Interface edits in a nanobody designed against YgiN

The target was the quinol monooxygenase YgiN from Bacteroidota.

Target sequence: MIQSKENIVITATYQVGEENLPVVLELLRQVQSLSVLESGCMYYQAHQTMENPGEIFLYEIYENEKALNQHRLSQHFQEIVVQQIVPLLQSRNVSILKPII

Starting nanobody, numbered sequentially along the chain: QVQLQESGGGLVQAGGSLRLSCTYSGQTSSIVAVGWFRQAPGKERETVATITRKTGITQYADAVKGRFTISRDNAKDTVYLEMNSLKPEDTAVYYCASRRYNPFDVSWDNWGQGTQVTVSS

Structure prediction before any mutation:
Amino acid sequence: MIQSKENIVITATYQVGEENLPVVLELLRQVQSLSVLESGCMYYQAHQTMENPGEIFLYEIYENEKALNQHRLSQHFQEIVVQQIVPLLQSRNVSILKPII
Amino acid sequence: QVQLQESGGGLVQAGGSLRLSCTYSGQTSSIVAVGWFRQAPGKERETVATITRKTGITQYADAVKGRFTISRDNAKDTVYLEMNSLKPEDTAVYYCASRRYNPFDVSWDNWGQGTQVTVSS
């Protein structure tokens, strides 16, 4: 899936309380379906930890820094991730990664 | 910069009611949620209730479910806490705080000075 050292990898871990988990999962489904349509998004997948359903892990690959910036400016990022998902999270940890090889 | 100001605290008998208000001002465009927190003497500060700014989704601590209601009025940049069926255990300083969007984590960034709620038996 990685094709260039210019590719940008995003990892994110969310913790979500039981009462908000269903709405966060549905919002993530919407964000994922829109993100994969971005020309610069190479991969986008949300995961649940099998033994801890309230723990969500995101793995994303963008062609380059410009593509990541376009994702962050998108309507689905601003209106869904920023305004609806993030306020419901108990915790969030995001890393921006460059491929080594 | 966001400024938050609480009001409405005071002394009330057990079983009584109070309404707290939190007005926020300044650079409020990045606020995504507002919450009420409390700290009793000798205890850690704890979450009481939170509300998301855009969608109005609420969360409550188990100890206050069914007795407290958080609400918002975005036109007035104000969040309320309706406290009913108050117990002596609810005695604390109540703080309002806002959560701002951050690209890496989530945090309650700005805090009011607090308002005292005292529930007598």

All structures and outcomes described here were computational predictions, and none was tested by experiment.

1. The first round changed threonine 55 to isoleucine, arginine 99 to tyrosine and tyrosine 101 to leucine, a combination predicted to be highly damaging. In the starting design, Thr55 of CDR2 lay against the target's Gln84. In CDR3, Arg99 hydrogen-bonded to the backbone of target Pro87 and Leu89, and Tyr101 rested on Phe77, Val82 and Val86. The variant could not be placed reliably, and no single edit could be blamed. The starting design remained the template.

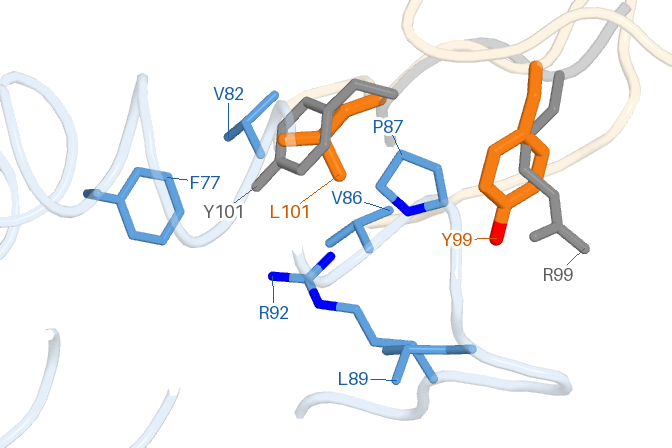
The edits tyrosine 101 to leucine and arginine 99 to tyrosine near target Phe77, Val82, Val86, Pro87 and Leu89, with old side chains in gray, new ones in orange and target residues in blue. Here and below, any dashes link polar atoms that lie close in one sampled model; a bond that most other predictions lack is treated as absent in the text.

2. Changing arginine 99 to tyrosine, tyrosine 101 to histidine and aspartate 105 to valine was predicted to destabilize the complex severely. The binder's Asp105 had only grazed target Arg92, whereas the other two CDR3 residues had made substantial contacts. Histidine is smaller and more polar than tyrosine and may have suited the hydrophobic patch around target Phe77 poorly, but no dependable pose emerged and the effects could not be separated.

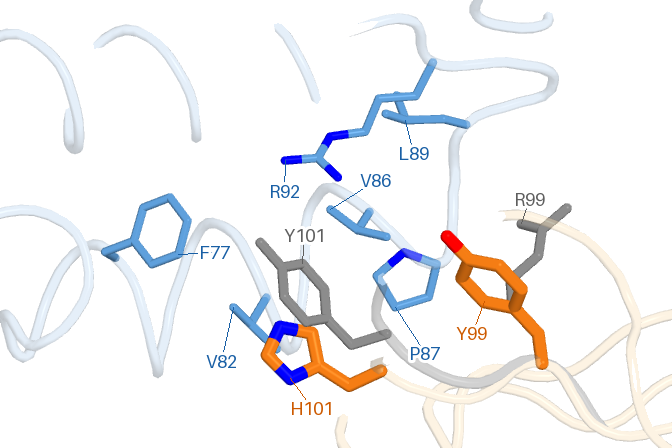
Tyrosine 101 to histidine and arginine 99 to tyrosine, overlaid on the template's pose near target Phe77, Val82, Val86, Pro87 and Leu89.

3. With threonine 52 to valine, in CDR2, the nanobody outperformed the template in silico by a wide margin. Thr52 had packed against target Pro87, and valine reached Leu88 as well. Elsewhere, the binder's Ala33 came to rest on Pro87, and Arg99 gained a hydrogen bond to the backbone of target Val86. Exchanging a hydroxyl for a methyl group probably suited this nonpolar stretch of helix. The variant became the template.

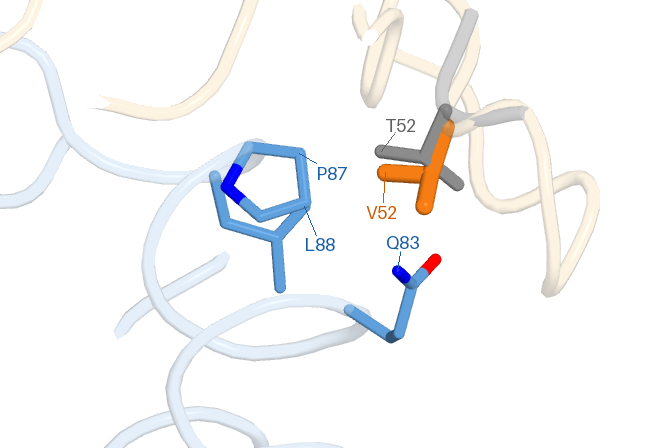
Threonine 52 to valine, beside target Gln83, Pro87 and Leu88.

4. Isoleucine 57 to glycine, tyrosine 101 to valine and phenylalanine 104 to serine were together predicted to be strongly deleterious. In the template, Ile57 of CDR2 covered target Leu88, Tyr101 lay on the Phe77 patch, and Phe104 of CDR3 packed against target Val94 and Ile96. Each edit removed hydrophobic surface, which plausibly explained why the variant had no credible pose, although their separate shares were unknown.

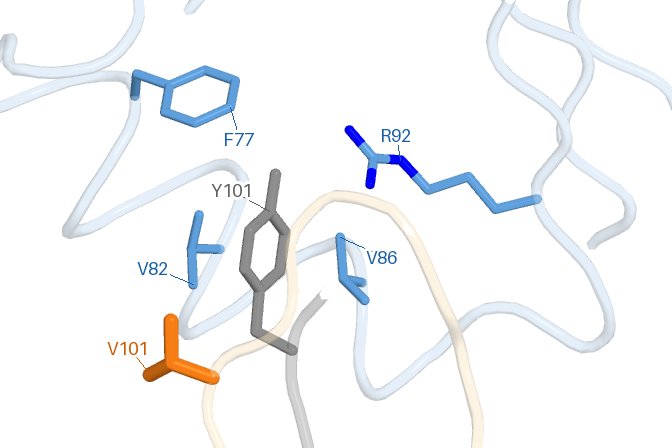
Tyrosine 101 to valine, with target Phe77, Val82, Val86 and Arg92.

5. The CDR3 edit valine 106 to tyrosine was predicted to make the nanobody bind much more weakly. Valine had sat against target Ser91 and Arg92, while tyrosine lay across Val86, Pro87 and Arg92. The binder's Tyr101 gained contact with Arg92, but Ala33 left Pro87, Arg99 lost its bond to the Val86 backbone, and Phe104 left target Val94. The ring seemed too bulky for this position, making its own contacts at the expense of others.

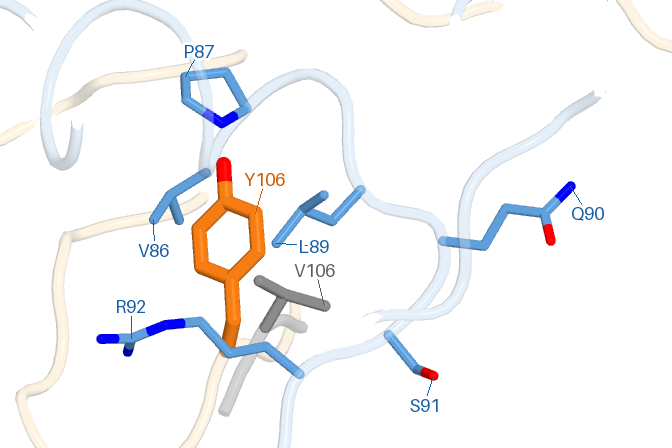
Valine 106 to tyrosine, among target Val86, Pro87, Ser91 and Arg92.

6. Proline 103 to methionine, also in CDR3, underperformed the template in silico. Proline had made only glancing contact with target Arg72, Arg92 and Val94. Methionine packed against Arg72 and Ile96, while the binder's Ala33 lost contact with target Pro87. The added packing brought no net benefit, perhaps because the rigid proline had helped to hold the loop in shape.

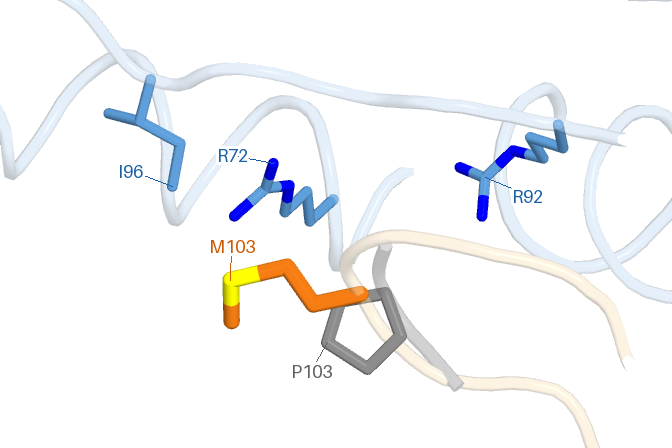
Proline 103 to methionine, near target Arg72, Arg92 and Ile96.

7. On its own, phenylalanine 104 to serine was predicted to be very damaging. Phe104 had formed a backbone-to-backbone hydrogen bond with target Val94 and packed against Val94 and Ile96. Serine did neither and merely brushed Arg92. The binder's Tyr101 and Pro103 picked up contacts with Arg92, but Ala33 left target Pro87 and Arg99 lost its bonds to the backbone of Val86 and Leu89. The aromatic ring had probably anchored CDR3 on the target's strand.

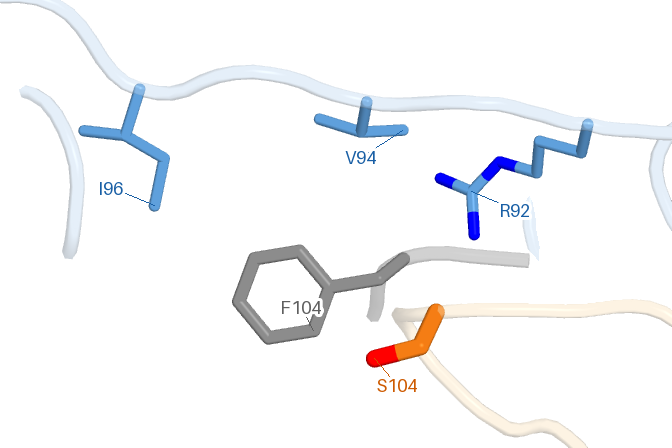
Phenylalanine 104 to serine, opposite target Arg92, Val94 and Ile96.

8. This round combined valine 32 to tryptophan, isoleucine 57 to tyrosine and proline 103 to isoleucine, and the complex was predicted to be greatly destabilized. Val32 of CDR1 and Ile57 had packed on the adjacent target residues Pro87 and Leu88, respectively. Large aromatic rings may have crowded that site, or CDR3 may have suffered without its proline. With no trustworthy pose, these possibilities could not be distinguished.

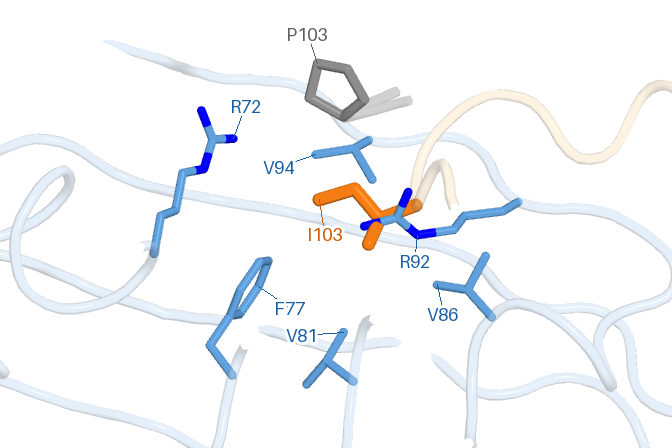
Proline 103 to isoleucine, overlaid on the template's pose near target Arg72, Phe77, Arg92 and Val94.

9. A strongly deleterious effect was predicted for alanine 33 to proline, in CDR1. The small Ala33 side chain had touched target Pro87, whereas the variant found no reliable placement. Proline restricts the backbone and lacks an amide hydrogen, so it may have distorted the end of CDR1 where the loop met the target.

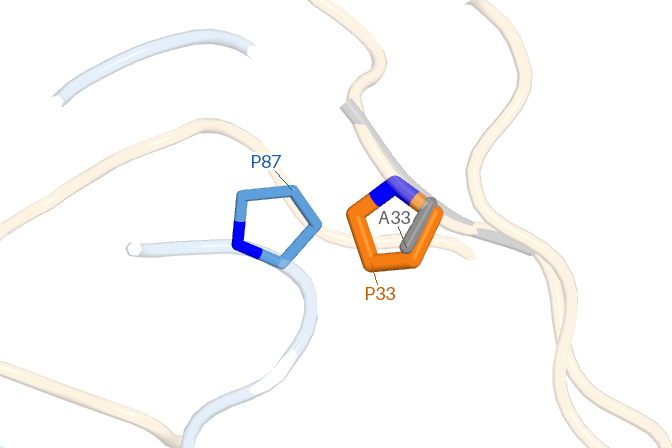
Alanine 33 to proline, overlaid on the template's pose beside target Pro87.

10. A variant carrying proline 103 to leucine, phenylalanine 104 to arginine and valine 106 to serine underperformed badly in silico. Leu103 packed on target Arg72, and Arg92 gained backbone hydrogen bonds from the binder's Leu103 and Asp105, along with packing from Tyr101. However, Arg104 kept only the backbone bond to target Val94, without the hydrophobic packing, and Ser106 scarcely reached Val86 and Arg92. The binder's Ala33 also left Pro87, and Arg99 lost its bond to Val86. Losing the phenylalanine was a likely contributor, given round 7, but was not isolated here.

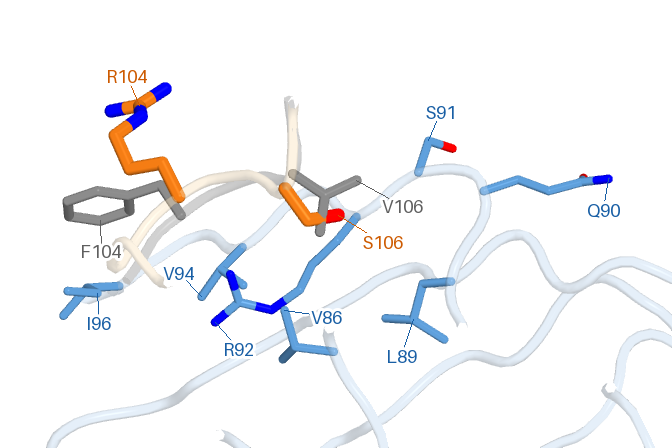
Phenylalanine 104 to arginine and valine 106 to serine, with target Val86, Ser91, Arg92, Val94 and Ile96.

11. Tyrosine 101 to leucine, now tried alone, was predicted to weaken binding sharply. The tyrosine had spanned target Phe77, Val82 and Val86, and with leucine the nanobody could not be positioned with confidence. Hydrophobicity alone was apparently insufficient, and the patch seemed to need the reach and flat face of the tyrosine ring. This agreed with rounds 1, 2 and 4, all of which had put a smaller residue here.

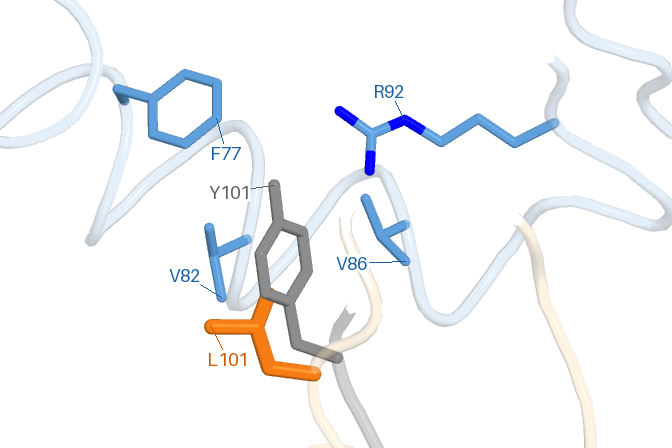
Tyrosine 101 to leucine, facing target Phe77, Val82, Val86 and Arg92.

12. Valine 52 to alanine was predicted to be advantageous. Alanine kept the contact with target Pro87 but gave up Leu88, and the binder's Arg99 lost its hydrogen bond to the Pro87 backbone. These losses did not explain the improvement. Since both valine and alanine did better than threonine, a small nonpolar side chain may have mattered more than reaching Leu88. Ala52 was carried forward in the template.

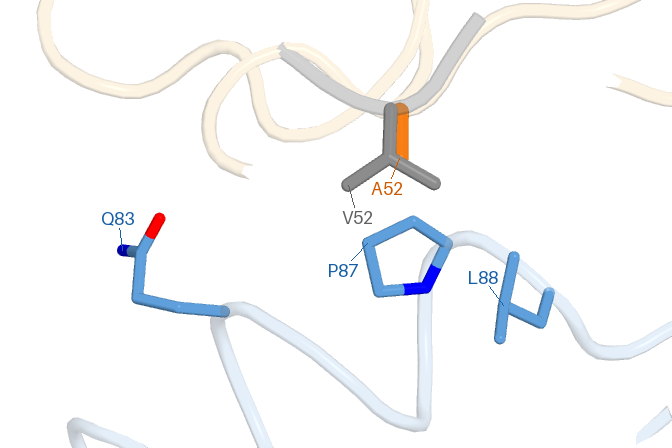
Valine 52 to alanine, beside target Gln83, Pro87 and Leu88.

13. With valine 32 to leucine, arginine 99 to leucine and valine 106 to asparagine, the nanobody was predicted to bind more tightly. Val32 had packed only on target Pro87, whereas leucine extended along the helix to Val82, Gln83 and Val86 as well. Leu99 made little contact and gave up the arginine's bonds to the backbone of target Val86 and Leu89. Asn106 hydrogen-bonded to the Val86 backbone and to Arg92, against which it also packed, and so may have taken over part of that polar role. The binder's Thr55 left target Gln84. No edit could be credited individually, and all three entered the template.

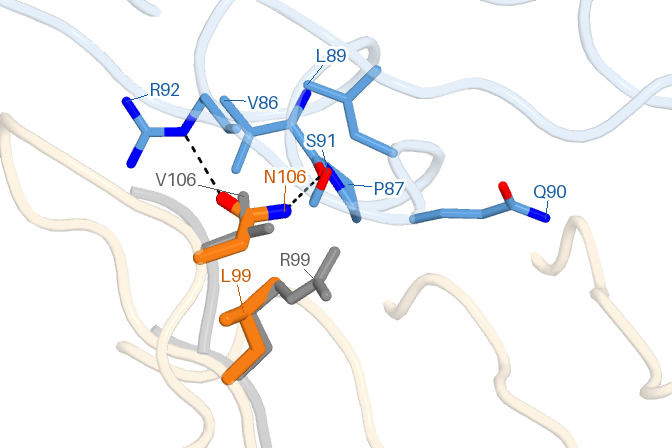
Valine 106 to asparagine and arginine 99 to leucine, near target Val86, Pro87, Leu89, Ser91 and Arg92.

14. The edit leucine 32 to aspartate was predicted to be markedly deleterious. The leucine's broad packing on the target helix shrank to faint contact with Val82 and Pro87. The binder's Lys54 lost a salt bridge with target Glu79, although Thr55 and Gln59 gained packing on Gln84 and Leu88, respectively. A short, charged side chain was probably a poor match for this largely nonpolar surface.

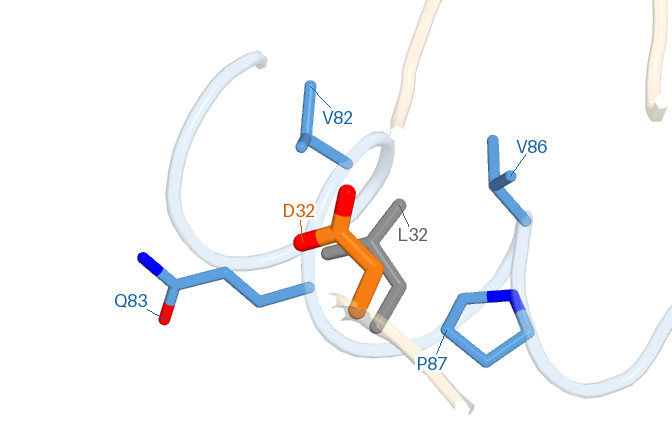
Leucine 32 to aspartate, against target Val82, Gln83, Val86 and Pro87.

15. Asparagine 102 to threonine, in CDR3, was predicted to destabilize the complex. Both residues hydrogen-bonded to target Arg92 through their backbone, so the direct contact was unchanged. The binder's Leu99 gained packing on Pro87, while Tyr101 lost contact with Val86. The branched threonine may have shifted the loop and unseated the neighboring tyrosine.

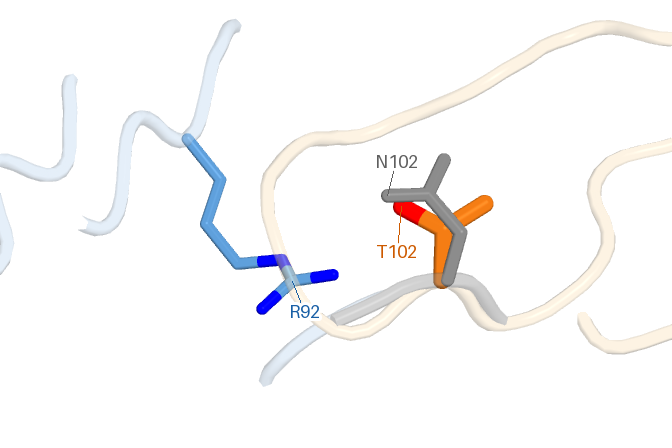
Asparagine 102 to threonine, beside target Arg92.

16. After leucine 32 to arginine, the nanobody fell far short of the template in silico. Leucine had covered target Val82, Gln83, Val86 and Pro87, but no convincing pose was obtained with arginine. Together with round 14, this suggested that the site accommodated neither charge well.

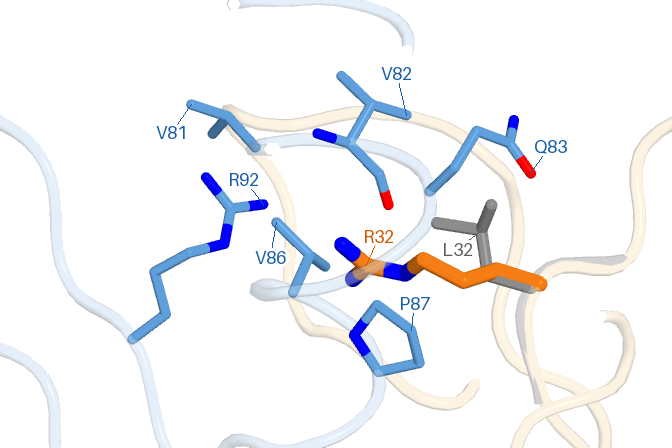
Leucine 32 to arginine, overlaid on the template's pose near target Val82, Gln83, Val86 and Pro87.

The best design overall was the template from round 13, which carried valine 32 to leucine, threonine 52 to alanine, arginine 99 to leucine and valine 106 to asparagine. Its interface was modelled with confidence, and it far outperformed the starting design in silico.

Final sequence: QVQLQESGGGLVQAGGSLRLSCTYSGQTSSILAVGWFRQAPGKERETVATIARKTGITQYADAVKGRFTISRDNAKDTVYLEMNSLKPEDTAVYYCASLRYNPFDNSWDNWGQGTQVTVSS

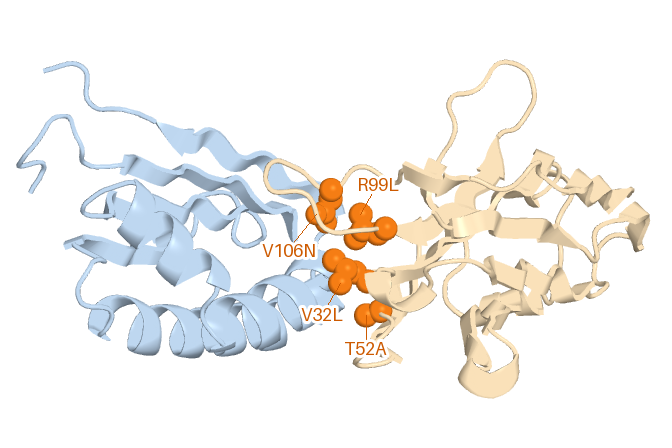
The whole final complex, with the target in pale blue, the nanobody in pale orange and the side chains that differ from the start as orange spheres.

Taken together, the predictions favored a binder that covered the target's helical surface from Phe77 to Leu88 and held the strand from Arg92 to Ile96. On the helical side, they favored tyrosine at binder position 101 against Phe77, Val82 and Val86, a medium-sized aliphatic residue such as leucine at 32, and alanine at 33 and 52 against Pro87. On the strand, they favored phenylalanine at 104, pairing its backbone with Val94 and packing on Ile96, with Asn102 and Pro103 retained beside it. The compact, polar Asn106 linked Val86 and Arg92, although it was tested only alongside Leu32 and Leu99. Other modelled contacts, whose worth was not tested singly, included binder Ile57 on target Leu88 and salt bridges from binder Lys54 and Lys65 to target Glu79 and Glu19, respectively.

The predictions argued against a charge at binder position 32, proline at 33, a bulky ring at 106 and the loss of either aromatic side chain at 101 or 104. New CDR3 contacts that came at the expense of existing packing were also disfavored.